# Reshaping a minibinder against a Tsukamurella DUF4333 protein

The target is a DUF4333 domain-containing protein from Tsukamurella, possibly just one domain of it: MGASTSEVSKEELESRSSEILAKEVGVTPDSVVCDGPLKAEIGGSQRCVINKGGGSIGMTATITNVQVDEAKWDVKVDDIPAGK

The starting design is a helical minibinder of 93 residues: SERELRRVKIRIWLLANGAGLSRREYRELARALRRSKNPRVREYAREFRRALRNSETPEEAAAALRRILRSMRSPDDAREMLRILIEFIRERQ

Computed backbone of the complex, before any changes:
Amino acid sequence: MGASTSEVSKEELESRSSEILAKEVGVTPDSVVCDGPLKAEIGGSQRCVINKGGGSIGMTATITNVQVDEAKWDVKVDDIPAGK
Amino acid sequence: SERELRRVKIRIWLLANGAGLSRREYRELARALRRSKNPRVREYAREFRRALRNSETPEEAAAALRRILRSMRSPDDAREMLRILIEFIRERQ
Repeated sequence: MGASTSEVSKEELESRSSEILAKEVGVTPDSVVCDGPLKAEIGGSQRCVINKGGGSIGMTATITNVQVDEAKWDVKVDDIPAGK
Repeated sequence: SERELRRVKIRIWLLANGAGLSRREYRELARALRRSKNPRVREYAREFRRALRNSETPEEAAAALRRILRSMRSPDDAREMLRILIEFIRERQ
């Protein structure tokens, strides 16, 4: 059985990023919706939207480490939007 | 640090959105912020209250909060605002 290490699926990226946000920011979002999968190579990145209570804010996931059976990424949330 | 300030601001933003506050509740939050021991937080509360007087919808009230958050420069001030927001939300459940 071959493990796929070429990318993190959209669904895994969304789920694990929600867990990262809950841990690092202290708020569990209603959802994280990403534009697609995340290529499993250092520096690979993907854009996602964090949804909470009808408001949304963007984030970028960036691969920081790739191991045989797991990739790790940093989540950087955008600045608070200007509101218009 | 700038990273810490951003993280606290985002937490405030997400919690406020998650609470689904009405215009009245935003005004009540402004009053709670006015009771802060931190004079800068009290000044932010006065600015927020003034902006809220011109707000006609919950969305405009939320925009007023966003403007206050964007203007904050001190992690200590942001943490104080966060503390007050958390207690405010808890008291309303």

The site on the target combines a helix (L21, E24, V25), the following loop (V27, P29), strands carrying I50, K52, I57 and D74 to V77, a glycine-rich turn around G53, and a tail from D79 to K84. The binder meets it with helix 1, while helix 4 lies against the tail.

All structures and binding outcomes here are computed, and none has been measured. Each mutant is built on the current lead, the best design up to that point, and compared with it.

## Helix 1 and the target's valines

The first mutant changes L to Q at position 14, in helix 1, and the predicted effect is strongly negative. L14 packs against the target's V27 and K52, whereas with glutamine the model cannot place the binder reliably. A polar amide is probably a poor partner for valine and the hydrocarbon stem of lysine.

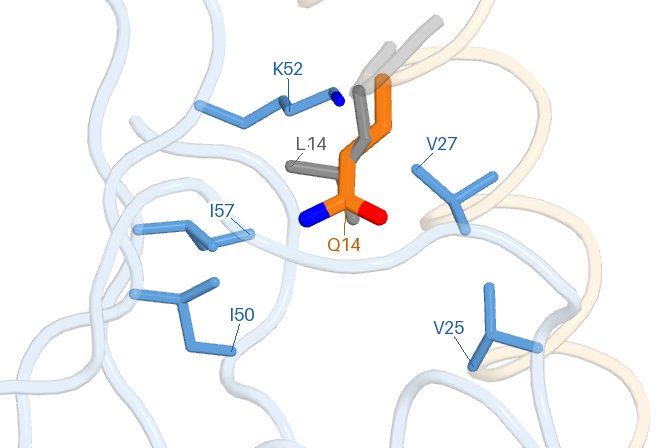
L to Q at position 14 near target V25, V27, I50, K52 and I57, with the old side chain gray, the new one orange and target residues blue. Throughout, dashed lines are the polar contacts of just the one model drawn; the text counts only contacts that most of the models share.

Changing R to S at position 7, two turns earlier, makes the binder much less likely to bind, by the model. R7 lies on the target's V25 and hydrogen-bonds to the backbone of E24. Serine keeps no lasting contact, perhaps because it is too short to cover this edge, and it also tends to weaken helices.

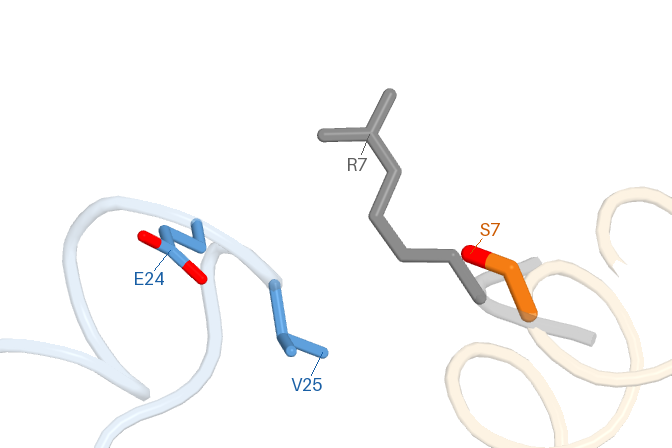
R to S at position 7, beside target E24 and V25.

For I to L at position 10, midway between those positions, the predicted effect is positive. Isoleucine packs on the target's V77, and leucine, which branches farther from the backbone, reaches V25 as well. The binder also gains contacts from R3 to target D74, K9 to I80 and W13 to K52, although R7 loses its hydrogen bond. Leucine seems to seat the helix better, and this mutant becomes the current lead.

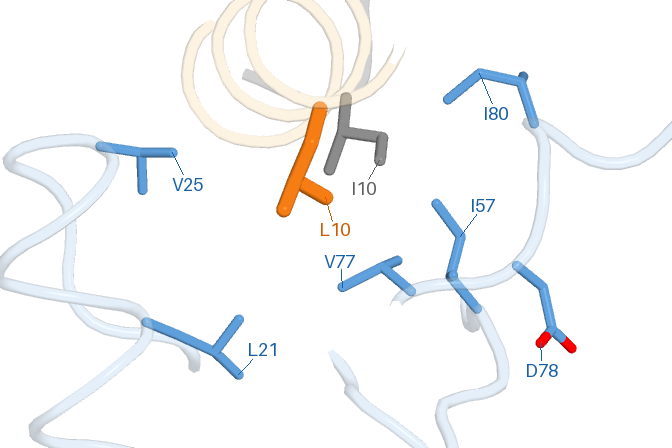
I to L at position 10, with target L21, V25, I57 and V77.

The next mutant combines L to F at position 10, N to G at position 17 and, in helix 4, R to Y at position 66. Predicted binding is about unchanged. F10 extends to the target's L21, I50 and I57. However, G17 gives up asparagine's backbone hydrogen bond to K52, and Y66 only brushes I80, where arginine packed and hydrogen-bonded along the tail. Gains and losses may cancel, and the lead stays.

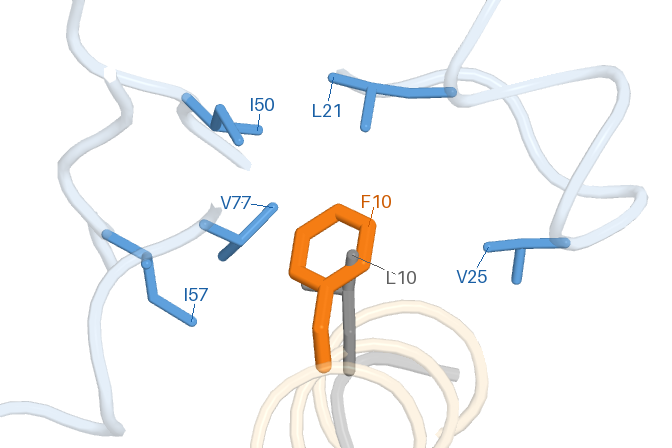
L to F at position 10, among target L21, V25, I50, I57 and V77.

With R to K at position 11, in helix 1, the design is more likely to bind, by the model. In the current lead R11 packs only on the target's V25, while lysine lies across V27 too. The binder's R66 also adds a hydrogen bond to the backbone of target P81. The charge is the same, so the slimmer side chain may simply fit the valines better. K11 is carried forward.

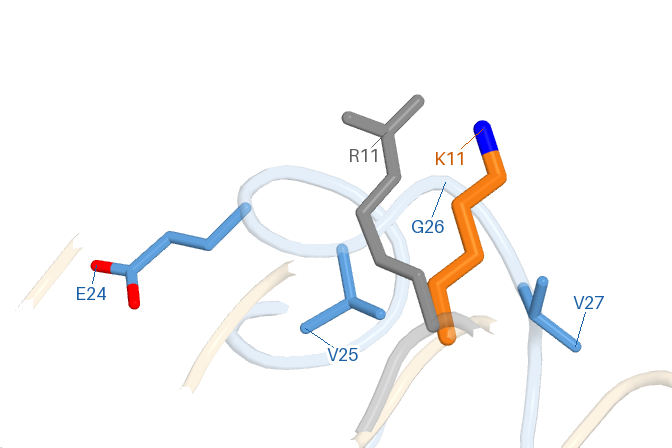
R to K at position 11, next to target E24, V25, G26 and V27.

Three changes in helix 1 follow: R to A at position 6, L to M at position 10 and K to F at position 11. Their predicted effect is strongly negative. A6 removes a positive charge near the target's K76, M10 trades V25 for I50 and I57, and F11 spreads to L21 and P29. The binder shifts, pulling W13 off target G55 and S56, and L14 off V27. The new packing seems to cost established contacts, though no single change can be blamed.

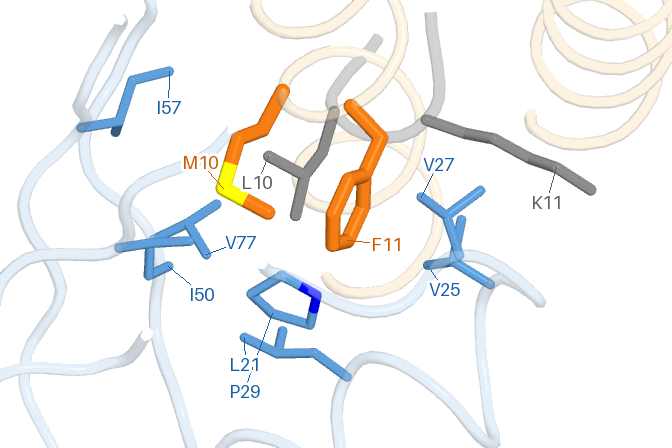
L to M at position 10 and K to F at position 11, with target L21, V25, V27, P29, I50, I57 and V77.

## The face shared by helices 1 and 4

Another mutant joins R to L at position 7, N to R at position 17 and R to F at position 66, and the predicted effect is positive. L7 only grazes the target's E24 and V25, as arginine did in the current lead. R17 loses the hydrogen bond to K52 but stretches along K52, G53 and G55. F66 packs on I80 alone, giving up arginine's backbone hydrogen bonds to the tail.

Elsewhere, the binder's K11 gains a hydrogen bond to the backbone of target V25, R3 pairs with E24, and A63 meets G83. Better cover of the turn and a hydrophobic partner for I80 could both help, but their contributions cannot be separated. All three changes enter the current lead.

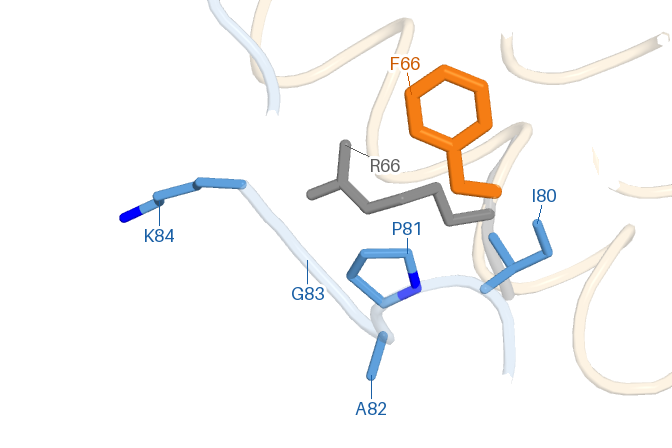
R to F at position 66, beside the target's tail from I80 to K84.

Changing L to I at position 14 has a neutral predicted effect. Both residues pack on the target's V27, P29 and K52. Together with the glutamine result, this suggests that hydrophobic character matters more here than branching. The lead keeps leucine.

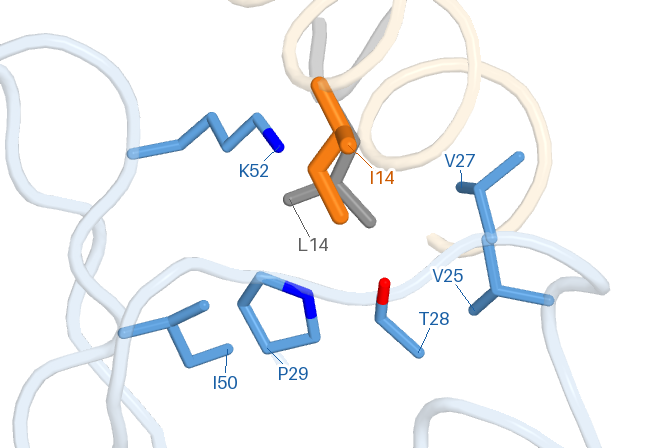
L to I at position 14, near target V27, P29, I50 and K52.

A mutant with R to S at position 6, L to K at position 69 and R to K at position 70 is much less likely to bind, by the model. R6 was only lightly engaged, but in helix 4, L69 packed on the target's I80, while R70 bonded to its backbone and rested on A82. None of the replacements holds a contact, and the binder's K9 and W13 also leave I80. Uncovering this hydrophobic residue is a plausible cause.

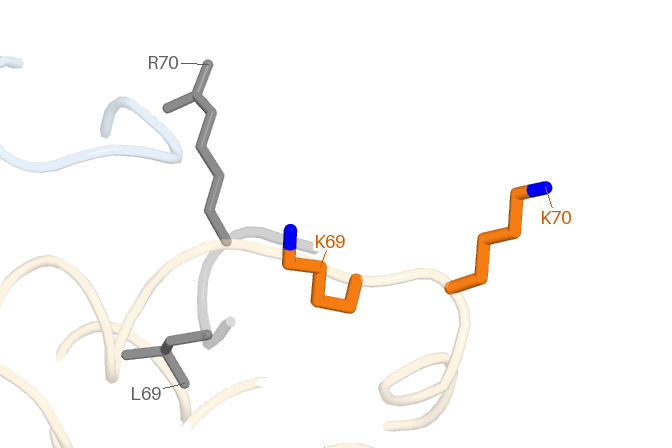
L to K at position 69 and R to K at position 70, with the old binder laid onto the new pose and no target residue close enough to draw.

For L to W at position 10, the predicted effect is sharply negative. Tryptophan adds the target's L21, I50 and I57 to leucine's partners, while the binder's K11 loses V27 and R3 loses E24. Phenylalanine reached the same residues in a mutant that held level, so the larger ring may crowd the pocket. Touching more of the target need not mean fitting it better.

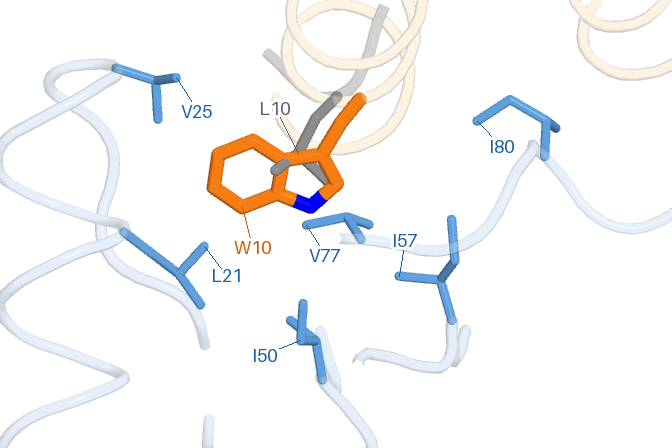
L to W at position 10, among target L21, V25, I50, I57, V77 and I80.

## Charged residues around the rim

Changing E to D at position 59, in helix 4, leaves predicted binding about the same. Either acid barely reaches the target's K84, so its length seems unimportant. E59 stays.

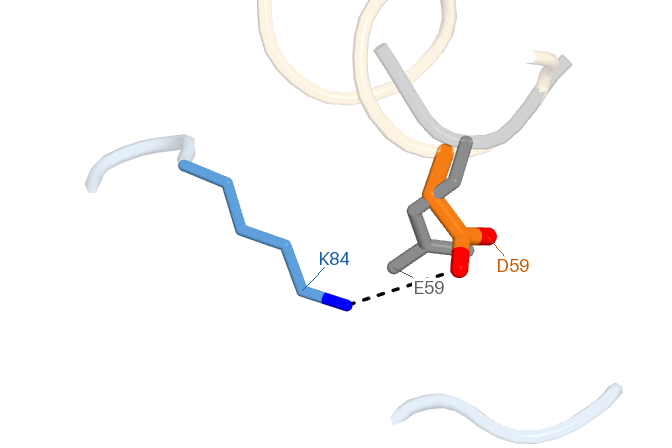
E to D at position 59, near target K84.

The predicted effect of K to R at position 37 is neutral. This residue sits in a binder loop, where neither side chain keeps contact with the target, and the lead is unchanged.

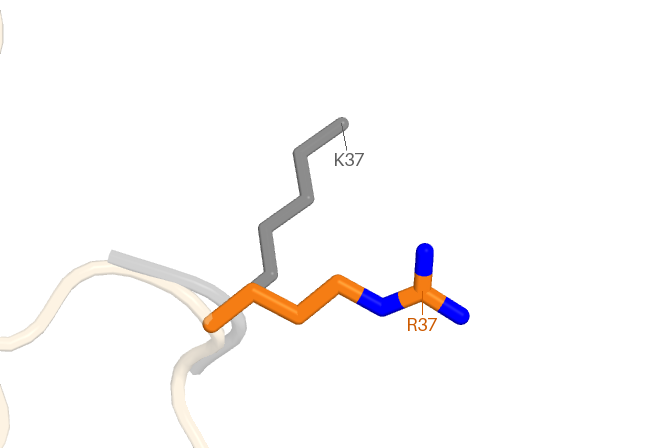
K to R at position 37, with no target residue close enough to draw.

With R to E at position 6, the binder is about as likely to bind as before, by the model. Arginine only skims the target's K76 and V77, whereas glutamate packs on both, forms a salt bridge with K76 and hydrogen-bonds to the backbone of V77. Meanwhile, the binder's R3 loses target D74 and R70 loses A82. Those losses, or competition from water, may offset the new bonds. R6 is retained.

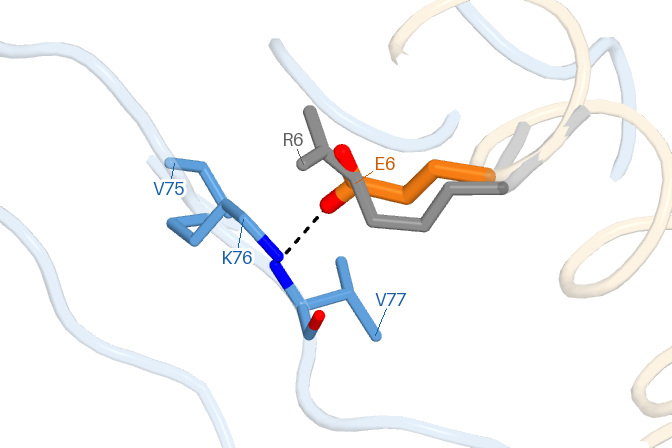
R to E at position 6, beside target V75, K76 and V77.

## Along helix 1, from the target's helix to its turn

Combining R to L at position 6, L to Q at position 10 and L to H at position 14 has a strongly negative predicted effect. The binder adopts a different pose. L6 moves onto the target's V27 and I50, Q10 hydrogen-bonds to E24 and the V75 backbone, and H14 abandons V27, P29 and K52 to bond to that backbone too. Making both central leucines polar probably removes what holds the helix in place.

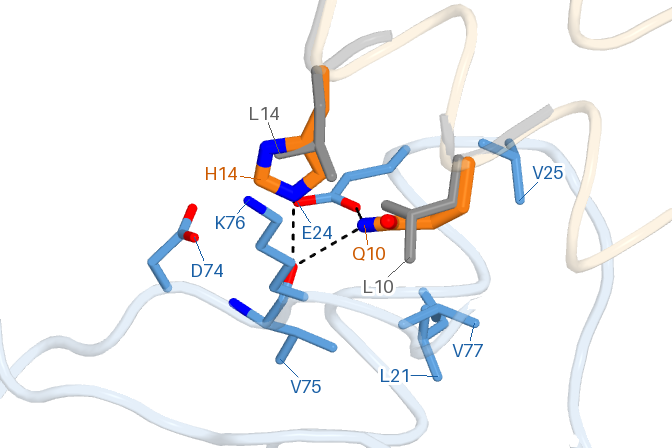
L to Q at position 10 and L to H at position 14, with the old binder laid onto the new pose, near target L21, E24, V25 and D74 to V77.

Changing R to E at position 3, near the start of helix 1, makes little predicted difference. Arginine's salt bridges to the target's E24 and D74 disappear, and glutamate finds no steady partner. These charge pairs apparently contribute little overall. The lead keeps R3.

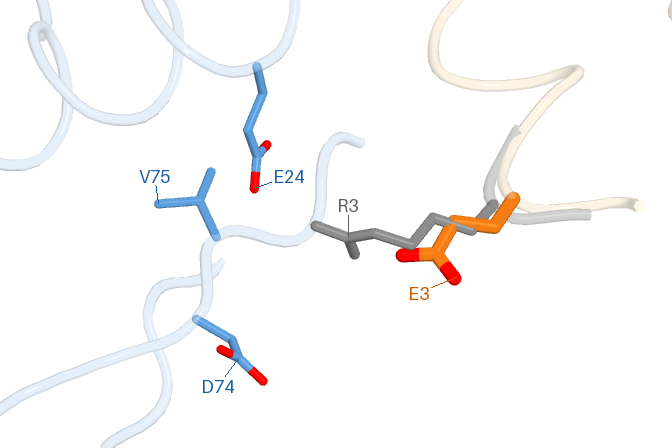
R to E at position 3, near target E24, D74 and V75.

For L to F at position 7, the predicted effect is neutral. The ring packs on the target's E24, V25 and V77, where leucine made only glancing contact. The binder's L10 trades V25 for I50, so packing may be redistributed more than improved. L7 stays.

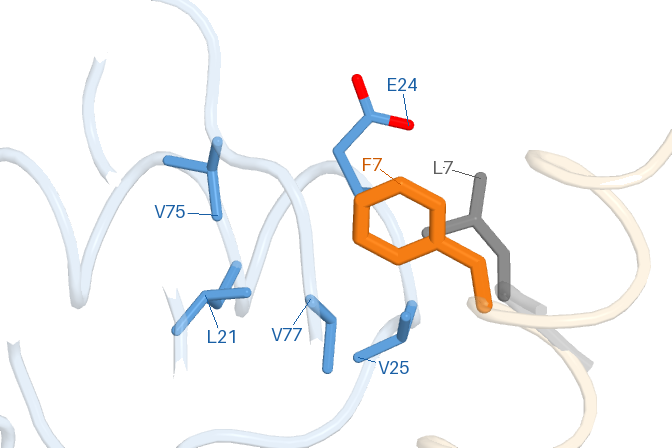
L to F at position 7, with target L21, E24, V25, V75 and V77.

A mutant with R to Y at position 17, R to L at position 23 and F to W at position 48 is far less likely to bind, by the model. Y17 keeps arginine's partners and adds the target's G54, while the binder's L69 slips off I80. Positions 23 and 48, in helices 2 and 3, have no steady target contact before or after. The contacts do not explain so large a drop, which might arise within the binder's own fold.

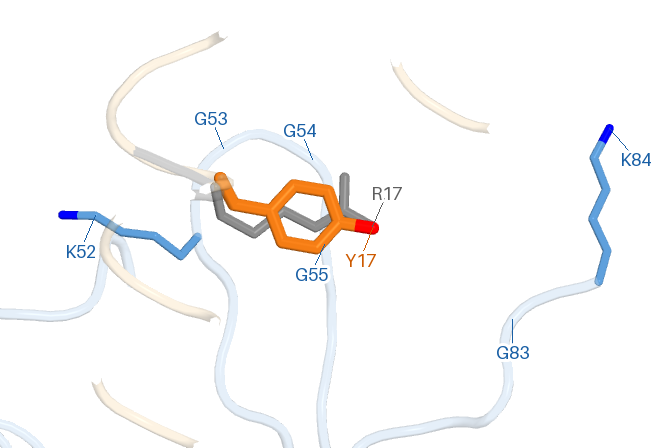
R to Y at position 17, beside target K52 to G55, G83 and K84.

Changing W to M at position 13, R to T at position 17 and F to Y at position 66 has a strongly negative predicted effect. In helix 1, W13 spans the target's K52, G55, S56, I57 and I80, but methionine meets only V77. The binder shifts, with T17 on G55 and I57, and Y66 along D79 to P81. Losing the broad ring may matter, although this mutant does not isolate it.

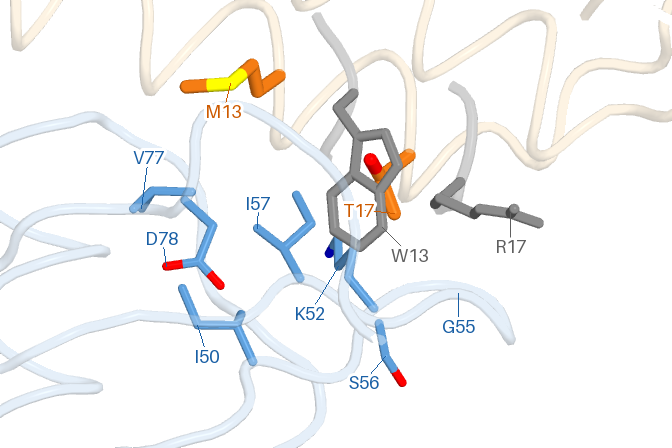
W to M at position 13 and R to T at position 17, with target K52, G55, S56, I57 and V77.

With W to S at position 13 alone, the design is much less likely to bind, by the model. Serine scarcely reaches the target's I57 and I80 and loses K52, G55 and S56. This supports the idea that tryptophan's large, flat surface links the strands to the tail.

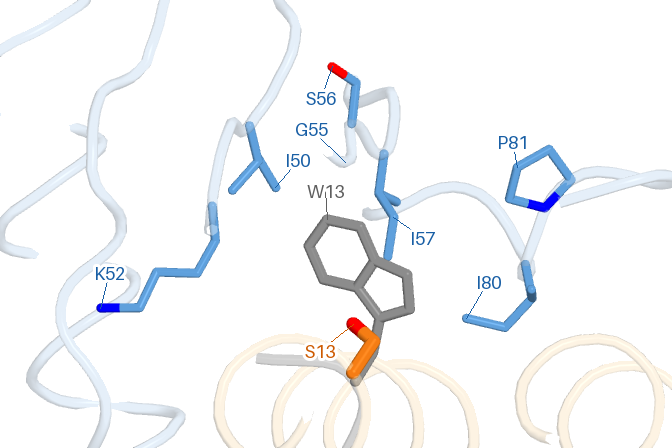
W to S at position 13, near target K52, G55, S56, I57 and I80.

## The complete interface

The best design carries L7, L10, K11, R17 and F66 in place of the starting residues. It is far more likely to bind than the start, by the model, and its interface is predicted with confidence.

Its sequence is: SERELRLVKLKIWLLARGAGLSRREYRELARALRRSKNPRVREYAREFRRALRNSETPEEAAAALFRILRSMRSPDDAREMLRILIEFIRERQ

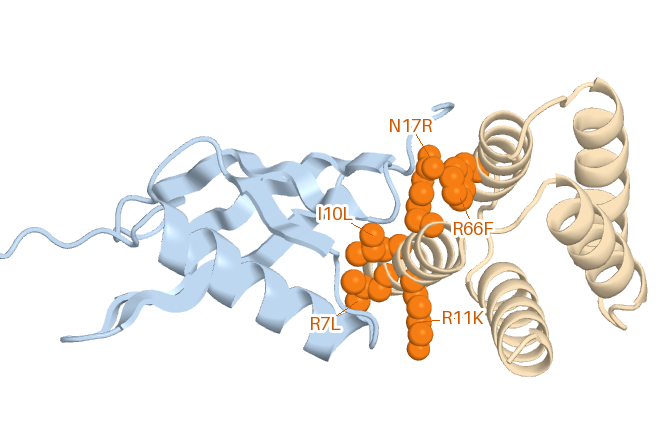
The whole final complex, with the target pale blue, the binder pale orange and side chains that differ from the start as orange spheres.

The predictions favor a hydrophobic face on helix 1. Position 10 suits leucine, between the target's V25 and V77. Position 13 suits tryptophan, over I57 and I80, and position 14 takes leucine or isoleucine against V27, P29 and K52. Beside them, lysine is preferred to arginine at position 11, and position 7 accepts leucine or phenylalanine.

The favored design also lays R17 along the target's glycine-rich turn and gathers F66, L69 and R70 around I80, although these residues were changed only in combinations. Charge at binder positions 3 and 6 appears negotiable.

The predictions argue against serine at position 7 or 13, tryptophan at position 10, a polar residue at position 14, and combinations that uncover the target's I80 or displace helix 1. They favor a well-fitted hydrophobic center over extra salt bridges at the rim.